Binder edits against a Helicobacter SAM-dependent methyltransferase

The target is a SAM-dependent methyltransferase from Helicobacter.

Target sequence: MLPYYLTNPKCTGAVCSSSKYLAEVITENIGIEQACNIVEIGPGMGAFTKVILRKKPDLGQFFVVEINTKIANRLHKKFPHLDIALGSAEFLQTMMQERQMPFVDVIVSGIPWAFLNQALQQRILENIHNYLRMSGIFATFAYILPSAGAKRFRKRIYSKEMFSEIKKSAIVWNNIPPAFVYYCKK

Starting minibinder sequence: GEEERRAIERILALSRRVVAGEASEDDLAELKRRLVEFNEQGNMAPIPALQQNFSGDEAMHVFKRLWR

Predicted starting complex, target first:
């Protein structure tokens, strides 16, 4: 069964994923302003996308990965010049090759990882690890609500082979539900 | 379905009690359990409902009472 989040545009947009406060926290001090190559996975209705566009260098290359066609169409209307790769982040390599992007400096994820099944969570995380530049930053949020999926995601990112350093933000209480950010350095 | 709608309505009612300062410890435990149950199923439907019925400050108060 597909997670409710992936199939419901209302839940994958600004209503479910992001306050401006979470967008500020997830994009802060991760190197966007100096990045040549930036990817956002699961942009939803673009709360993080808006901040990334404001912060990135003019010559910085940025694209988003969105699997939901309806959401991608809404994003295109909101950001007419946004580079949107329609498809699963499982195919990140192909999307990057099409853009002559050999590695990514900063990856921002708007995916609620806890809601992905184990196989999909594993495959996307492996791609993120493989294509993130050494010392690059992967930033993603987690809700404070517990679940087996959240525990599985945490276990995987803390494995000693994935990231050299992981930091957590304080809880962003001005988000519904409240969330915090994992900042994962390769 | 109708069962999901009733569960969301219960979440809203319990949340109103929290905002009003009228929630018992049993109310808090029930509210937390119900939110966690939806979350475990990957069902985010309670979140838009909370956003439509409560201000950001009210929702923050509710969650801080649950995660104190």
């Amino acid at each position: 069964m597909l997670p409710y989040y992936l199939t419901n545009p209302k839940c994958t947009g600004a209503v479910c994923s992001s306050s401006k406060y979470l967008a500020e926290v997830i994009t802060e001090n991760i190197g966007i302003e100096q990045a040549c190559n930036i990817v956002e996975i699961g942009p939803g209705m673009g709360a993080f996308t808006k901040v990334i566009l404001r912060k990135k260098p003019d010559l910085g290359q940025f694209f988003v990965v969105e699997i939901n066609t309806k959401i991608a169409n809404r994003l295109h209307k909101k950001f007419p010049h946004l580079d949107i790769a329609l498809g699963s982040a499982e195919f990140l390599q192909t999307m990057m090759q099409e853009r002559q992007m050999p590695f990514v400096d900063v990856i921002v994820s708007g995916i609620p990882w806890a809601f992905l099944n184990q196989a999909l969570q594993q495959r996307i995380l492996e791609n993120i690890h493989n294509y993130l530049r050494m010392s690059g930053i992967f930033a993603t949020f987690a809700y404070i609500l517990p679940s087996a999926g959240a525990k599985r995601f945490r276990k995987r990112i803390y494995s000693k082979e994935m990231f050299s350093e992981i930091k957590k933000s304080a809880i962003v209480w001005n988000n519904i539900p409240p969330a915090f950010v994992y900042y994962c350095k390769k | 379905g109708e069962e999901e709608r009733r569960a969301i309505e219960r979440i809203l009612a319990l949340s109103r009690r929290v905002v009003a300062g009228e929630a018992s410890e049993d109310d808090l435990a029930e509210l937390k359990r119900r939110l966690v149950e939806f979350n475990e199923q990957g069902n985010m439907a309670p979140i838009p409902a909370l956003q439509q019925n409560f201000s950001g400050d009210e929702a923050m108060h509710v969650f801080k009472r649950l995660w104190r």

All structures and outcomes described here are computed predictions, and none comes from an experiment.

1. Q: With the starting design as the template, how does N39F, in the binder's second helix, fare?
A: It is predicted to improve binding. N39 lies against target F115 and L145 and hydrogen-bonds to the backbone of L145 and P146. F39 gives up those bonds but keeps both neighbors and adds packing with target Y143, P146 and S147, while binder M44 gains target P177. Covering this largely nonpolar patch with a ring is probably worth more than the lost bonds. This variant becomes the template.

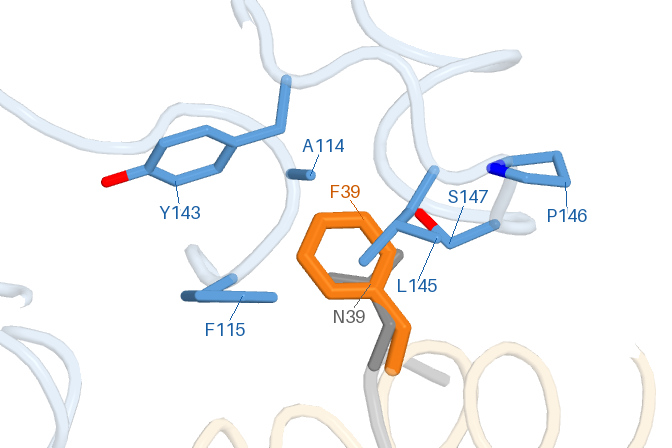
N39F beside target F115, Y143, L145 and P146, with the old side chain in gray, the new one in orange and target residues in blue. Only one of the repeated predictions is pictured each time, with dashes for its possible hydrogen bonds; the discussion ignores those that don't recur across predictions.

2. Q: What follows from combining E40S in the binder's second helix with A59F in its fourth?
A: The calculation strongly disfavors the pair. In the template, E40 rests on target S147 and hydrogen-bonds to the backbone of A148, and binder A59 meets target I176. The variant cannot be placed reliably on the target. Serine may be too short for the bond, or phenylalanine too bulky for the alanine's space, but this variant cannot separate the two. Neither edit is kept.

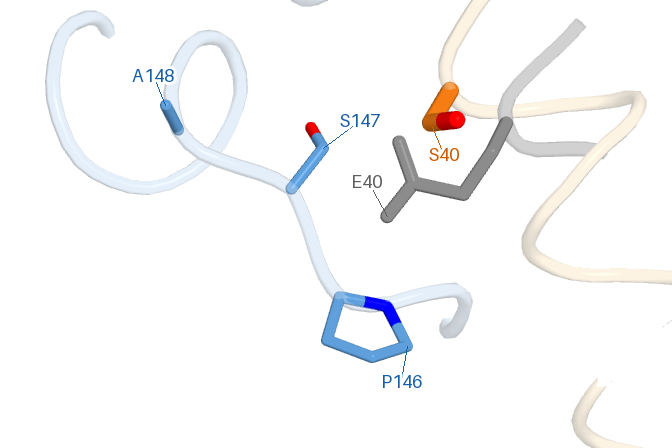
E40S with target P146, S147 and A148.

3. Q: What does V36I, in the binder's second helix, do?
A: This edit is predicted to be helpful. Valine and isoleucine both sit against target P146, and no new partner appears, so the contacts do not explain the gain. The extra carbon may simply fit the proline ring more closely. I36 joins F39 in the template.

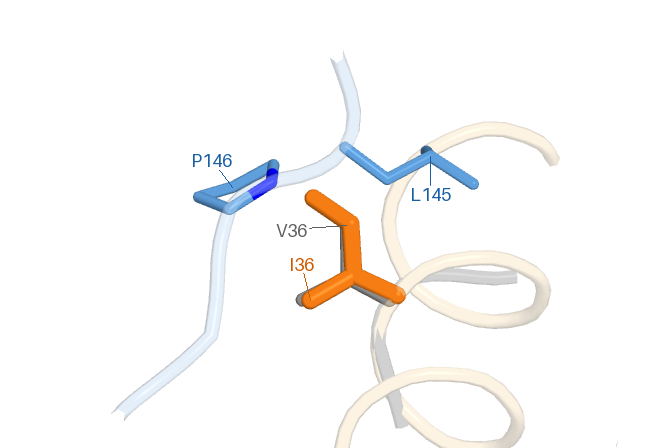
V36I next to target L145 and P146.

4. Q: How does the binder respond to E40S alone?
A: Binding is predicted to be severely impaired. Again no dependable bound arrangement emerges, and this time binder A59 is unchanged, so E40S is enough to cause a large loss. Serine lacks glutamate's reach and negative charge, and it probably cannot both lie along target S147 and accept a hydrogen bond from the A148 backbone. The template keeps E40.

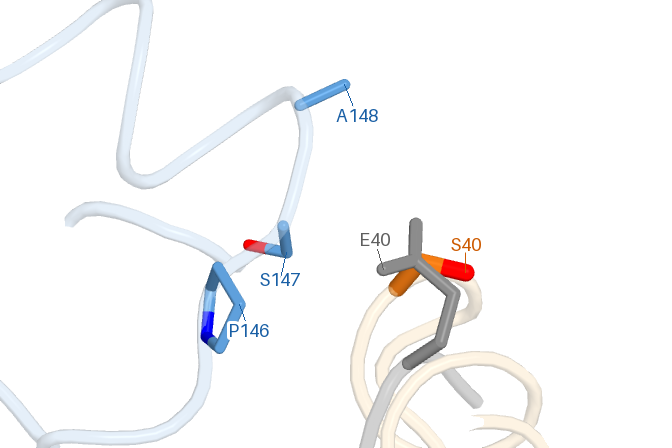
E40S alongside the target stretch P146, S147 and A148.

5. Q: What is the effect of M44R, in the binder's third helix?
A: It is predicted to be very harmful. M44 nestles among target V15, F115, Y143 and P177, whereas the arginine variant yields no trustworthy complex. A flexible, nonpolar methionine suits such surroundings, and arginine would likely bring in a charge with nothing to balance it. M44 stays.

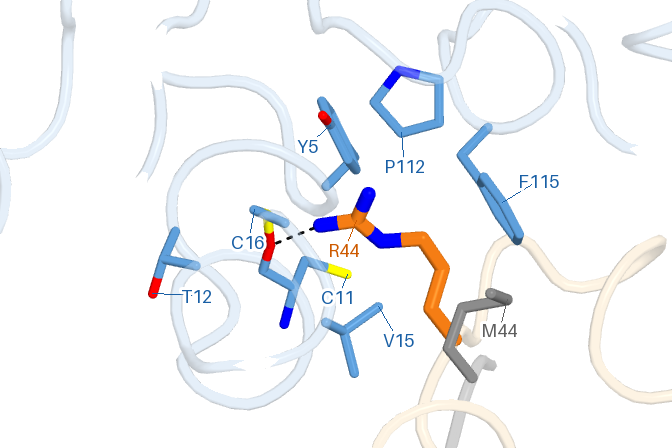
M44R amid target residues including C11, V15, P112 and F115.

6. Q: How does E40H, in the binder's second helix, compare with the template?
A: The calculation disfavors it. H40 only grazes target P146, S147 and A148, and the backbone hydrogen bond is gone. Binder F39 also loses target A114, P146 and S147, although binder Q51 picks up target I176. Taken with the serine result, this suggests that glutamate's bond helps seat this part of the helix, including the neighboring ring. The template is unchanged.

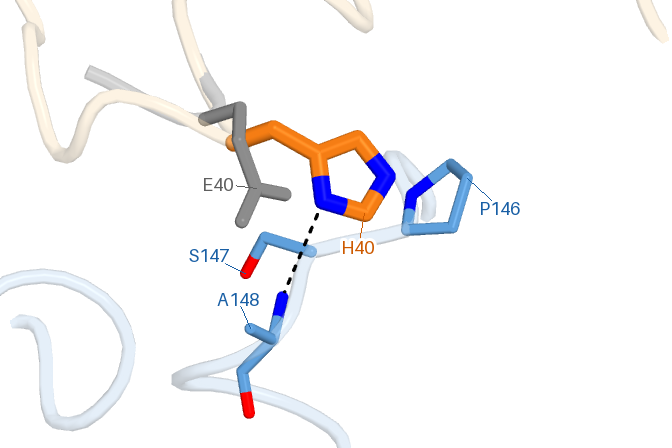
E40H near target P146, S147 and A148.

7. Q: What happens when I36V restores valine in the second helix and R68G replaces the binder's last residue?
A: Together they are favored by the calculation. Binder position 36 touches target P146 either way. R68 has no lasting target partner, while G68 brushes target W173, and binder I47 gains target V15. This variant differs from variant 1 only by R68G, which points to the glycine as the useful edit, though such small contact changes do not clearly explain why. Both edits pass into the template.

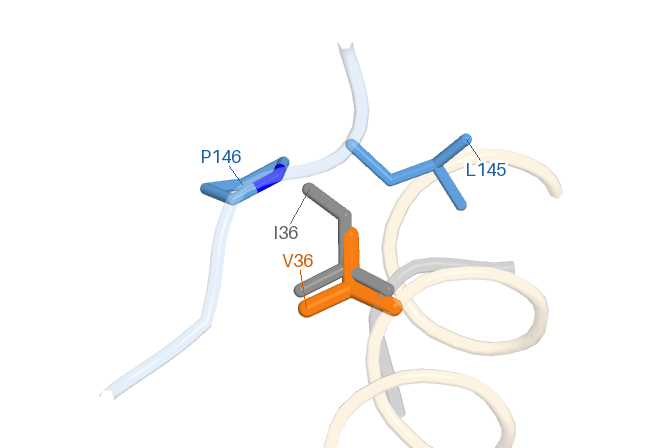
I36V with target L145 and P146.

8. Q: What comes of G1S, at the binder's N terminus, together with I47F in its third helix?
A: The combination is predicted to improve binding. Binder residue 1 has no persistent target contact in either form. I47 touches target V15, I176 and P177, and F47 keeps the latter two while trading V15 for L145. Binder F63 loses its contact with target I176. A ring bridging two nonpolar target loops is a plausible source of the gain, but neither edit is tested alone. Both are carried forward.

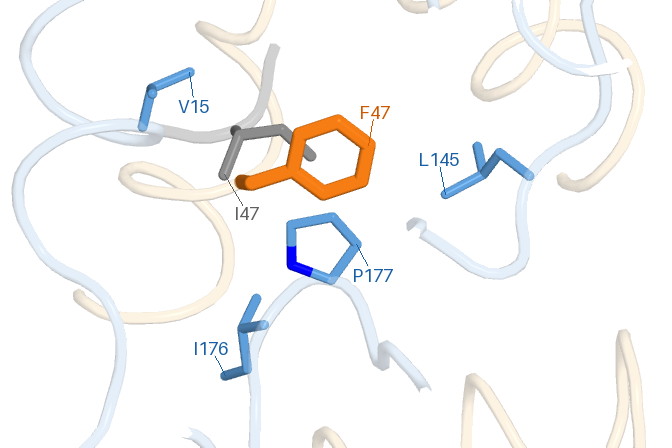
I47F among target V15, L145, I176 and P177.

9. Q: How does the binder fare with F47N in the third helix and F63I in the fourth?
A: This pair is predicted to impair binding greatly. In the template, F47 covers target L145, I176 and P177, and F63 lies against target W173, P177 and P178. With both rings replaced, the binder has no well-defined position on the target. Aromatic faces stack well against prolines, so losing them may undo this part of the interface, though each edit's share is unknown. The template retains both phenylalanines.

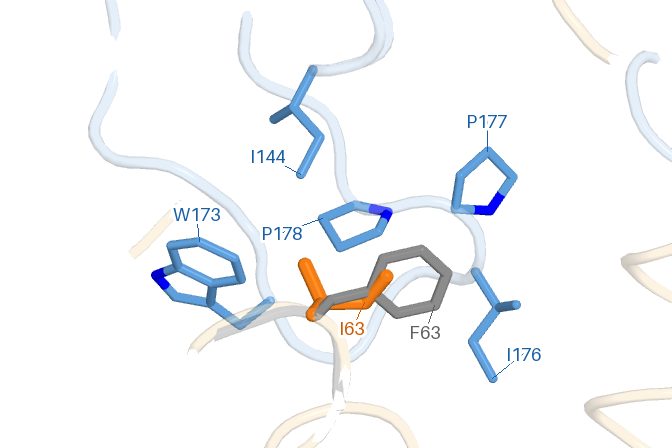
F63I, with the variant overlaid on the template's pose, near target W173, P177 and P178.

10. Q: What does F39L, a swap of one nonpolar side chain for another in the binder's second helix, do?
A: It is predicted to be harmful. F39 spans target A114, F115, Y143, L145, P146 and S147, but L39 reaches only F115 and L145. Since phenylalanine is preferred over both asparagine and leucine, the site seems to reward the breadth of a ring, which nonpolar character alone does not supply. F39 remains in the template.

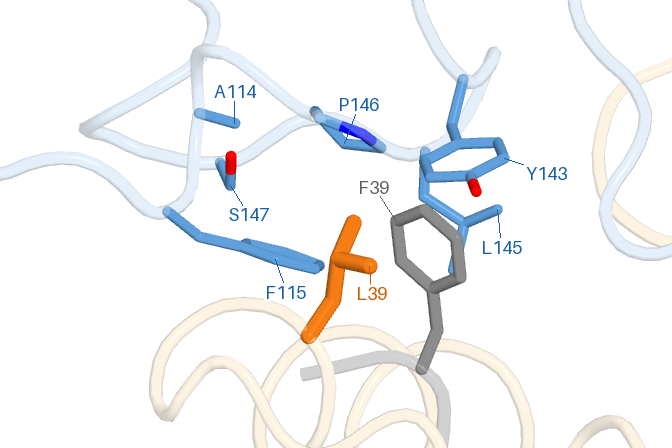
F39L with target A114, F115, Y143, L145, P146 and S147.

11. Q: What is the result of Q51Y, in the binder's third helix?
A: The edit is disfavored by the calculation. Tyrosine meets target I176 as glutamine does, but the binder shifts, and its F47 and A59 both lose touch with I176. The larger, stiffer side chain may crowd a target residue that several binder positions share. The template keeps Q51.

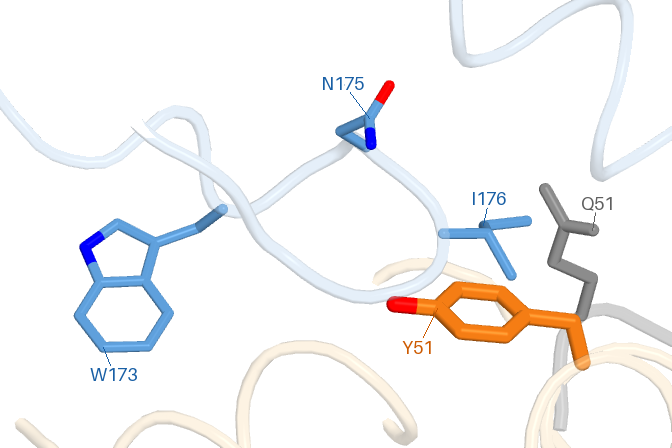
Q51Y beside target W173, N175 and I176.

12. Q: How do F47L in the binder's third helix and M60G in its fourth perform together?
A: They are predicted to do substantial harm. L47 keeps target P177 and reaches V15, but loses L145 and I176. Where M60 leans on target W173 and N174, G60 only skims W173. The binder moves, so that its F39 loses target P146 and its M44 loses target P177, while its Q51 gains a hydrogen bond to the target A14 backbone. Both edits remove nonpolar surface, and glycine can also loosen a helix, so either could be responsible. Neither is adopted.

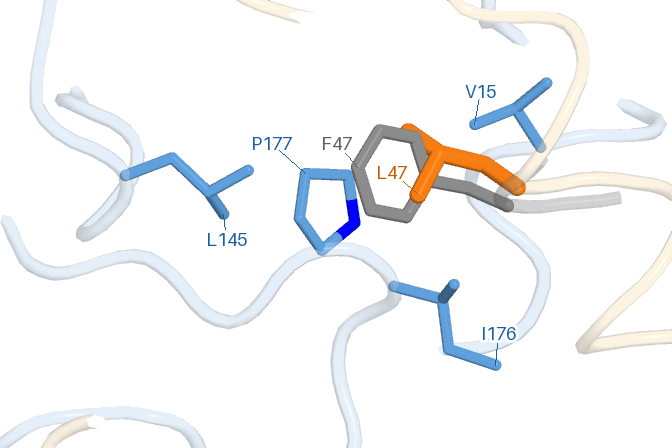
F47L with target V15, L145, I176 and P177.

13. Q: What about N43H, in the loop before the binder's third helix, combined with F63K in the fourth?
A: The variant is heavily disfavored by the calculation. N43 has no regular target contact, whereas F63 fits against target W173, P177 and P178. No credible complex is obtained after the edits. Putting a charged lysine on that nonpolar surface is the likelier cause, although a change in the loop's shape cannot be excluded. The template stands.

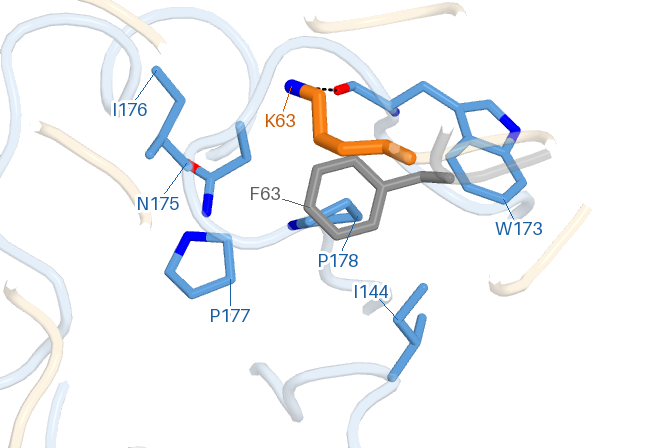
F63K near target I144, W173, P177 and P178.

14. Q: How does W67F, near the end of the binder's fourth helix, turn out?
A: It is predicted to be harmless, with about the same result as the template. Both rings contact target I144 and L145, and phenylalanine exchanges target P146 for W173. The smaller aromatic appears to do a comparable job here. With no clear gain, the template keeps W67.

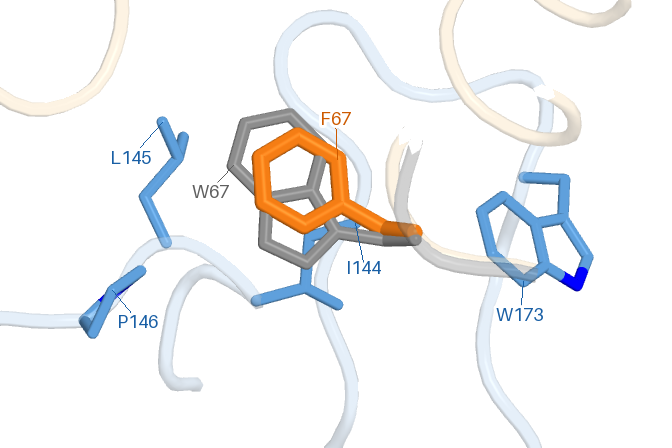
W67F among target I144, L145, P146 and W173.

15. Q: What follows when F47N in the binder's third helix is paired with M60S in its fourth?
A: These edits are predicted to impair binding. N47 stays against target I176 and P177 and hydrogen-bonds to the I176 backbone, but loses L145. S60 replaces methionine's packing against target W173 and N174 with a bond to the W173 backbone, and binder F63 regains target I176. The new bonds apparently do not repay the lost nonpolar contact. The larger loss in variant 9, which also contains F47N, hints that F63I matters there. Neither edit enters the template.

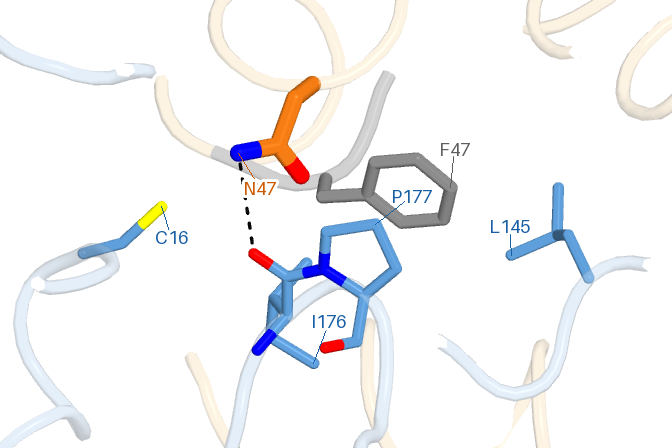
F47N with target C16, L145, I176 and P177.

The best design overall is variant 8, which differs from the start by G1S, N39F, I47F and R68G. The calculation favors it over the start by a wide margin and models its interface with confidence.

Final sequence: SEEERRAIERILALSRRVVAGEASEDDLAELKRRLVEFFEQGNMAPFPALQQNFSGDEAMHVFKRLWG

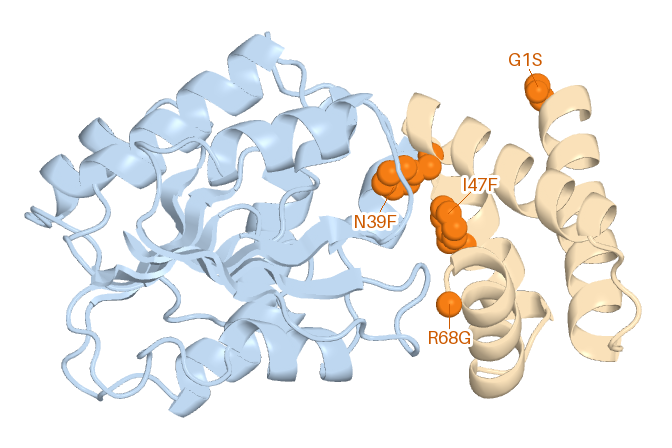
The whole final complex, with the target in pale blue, the binder in pale orange and the side chains that differ from the start as orange spheres.

Against this target, the predictions favor broad nonpolar coverage with a well-placed polar anchor. Binder position 39 does best with an aromatic ring over target F115, Y143, L145 and P146, and position 40 with a glutamate that reaches the target A148 backbone. Methionine suits binder position 44, between target F115, Y143 and P177. Phenylalanines at binder positions 47 and 63 and methionine at 60 cover the target loop from W173 to P178, though the evidence for these comes from paired edits. There is more latitude at binder position 36, which takes valine or isoleucine, with isoleucine favored in the direct comparison, and at 67, which takes tryptophan or phenylalanine.

The predictions argue against replacing binder E40 with serine or histidine, shrinking F39 to leucine, or putting a bulky tyrosine at 51. They also disfavor variants that bring positive charge onto the nonpolar patches, or that trade large nonpolar side chains for small polar ones, even when new hydrogen bonds form.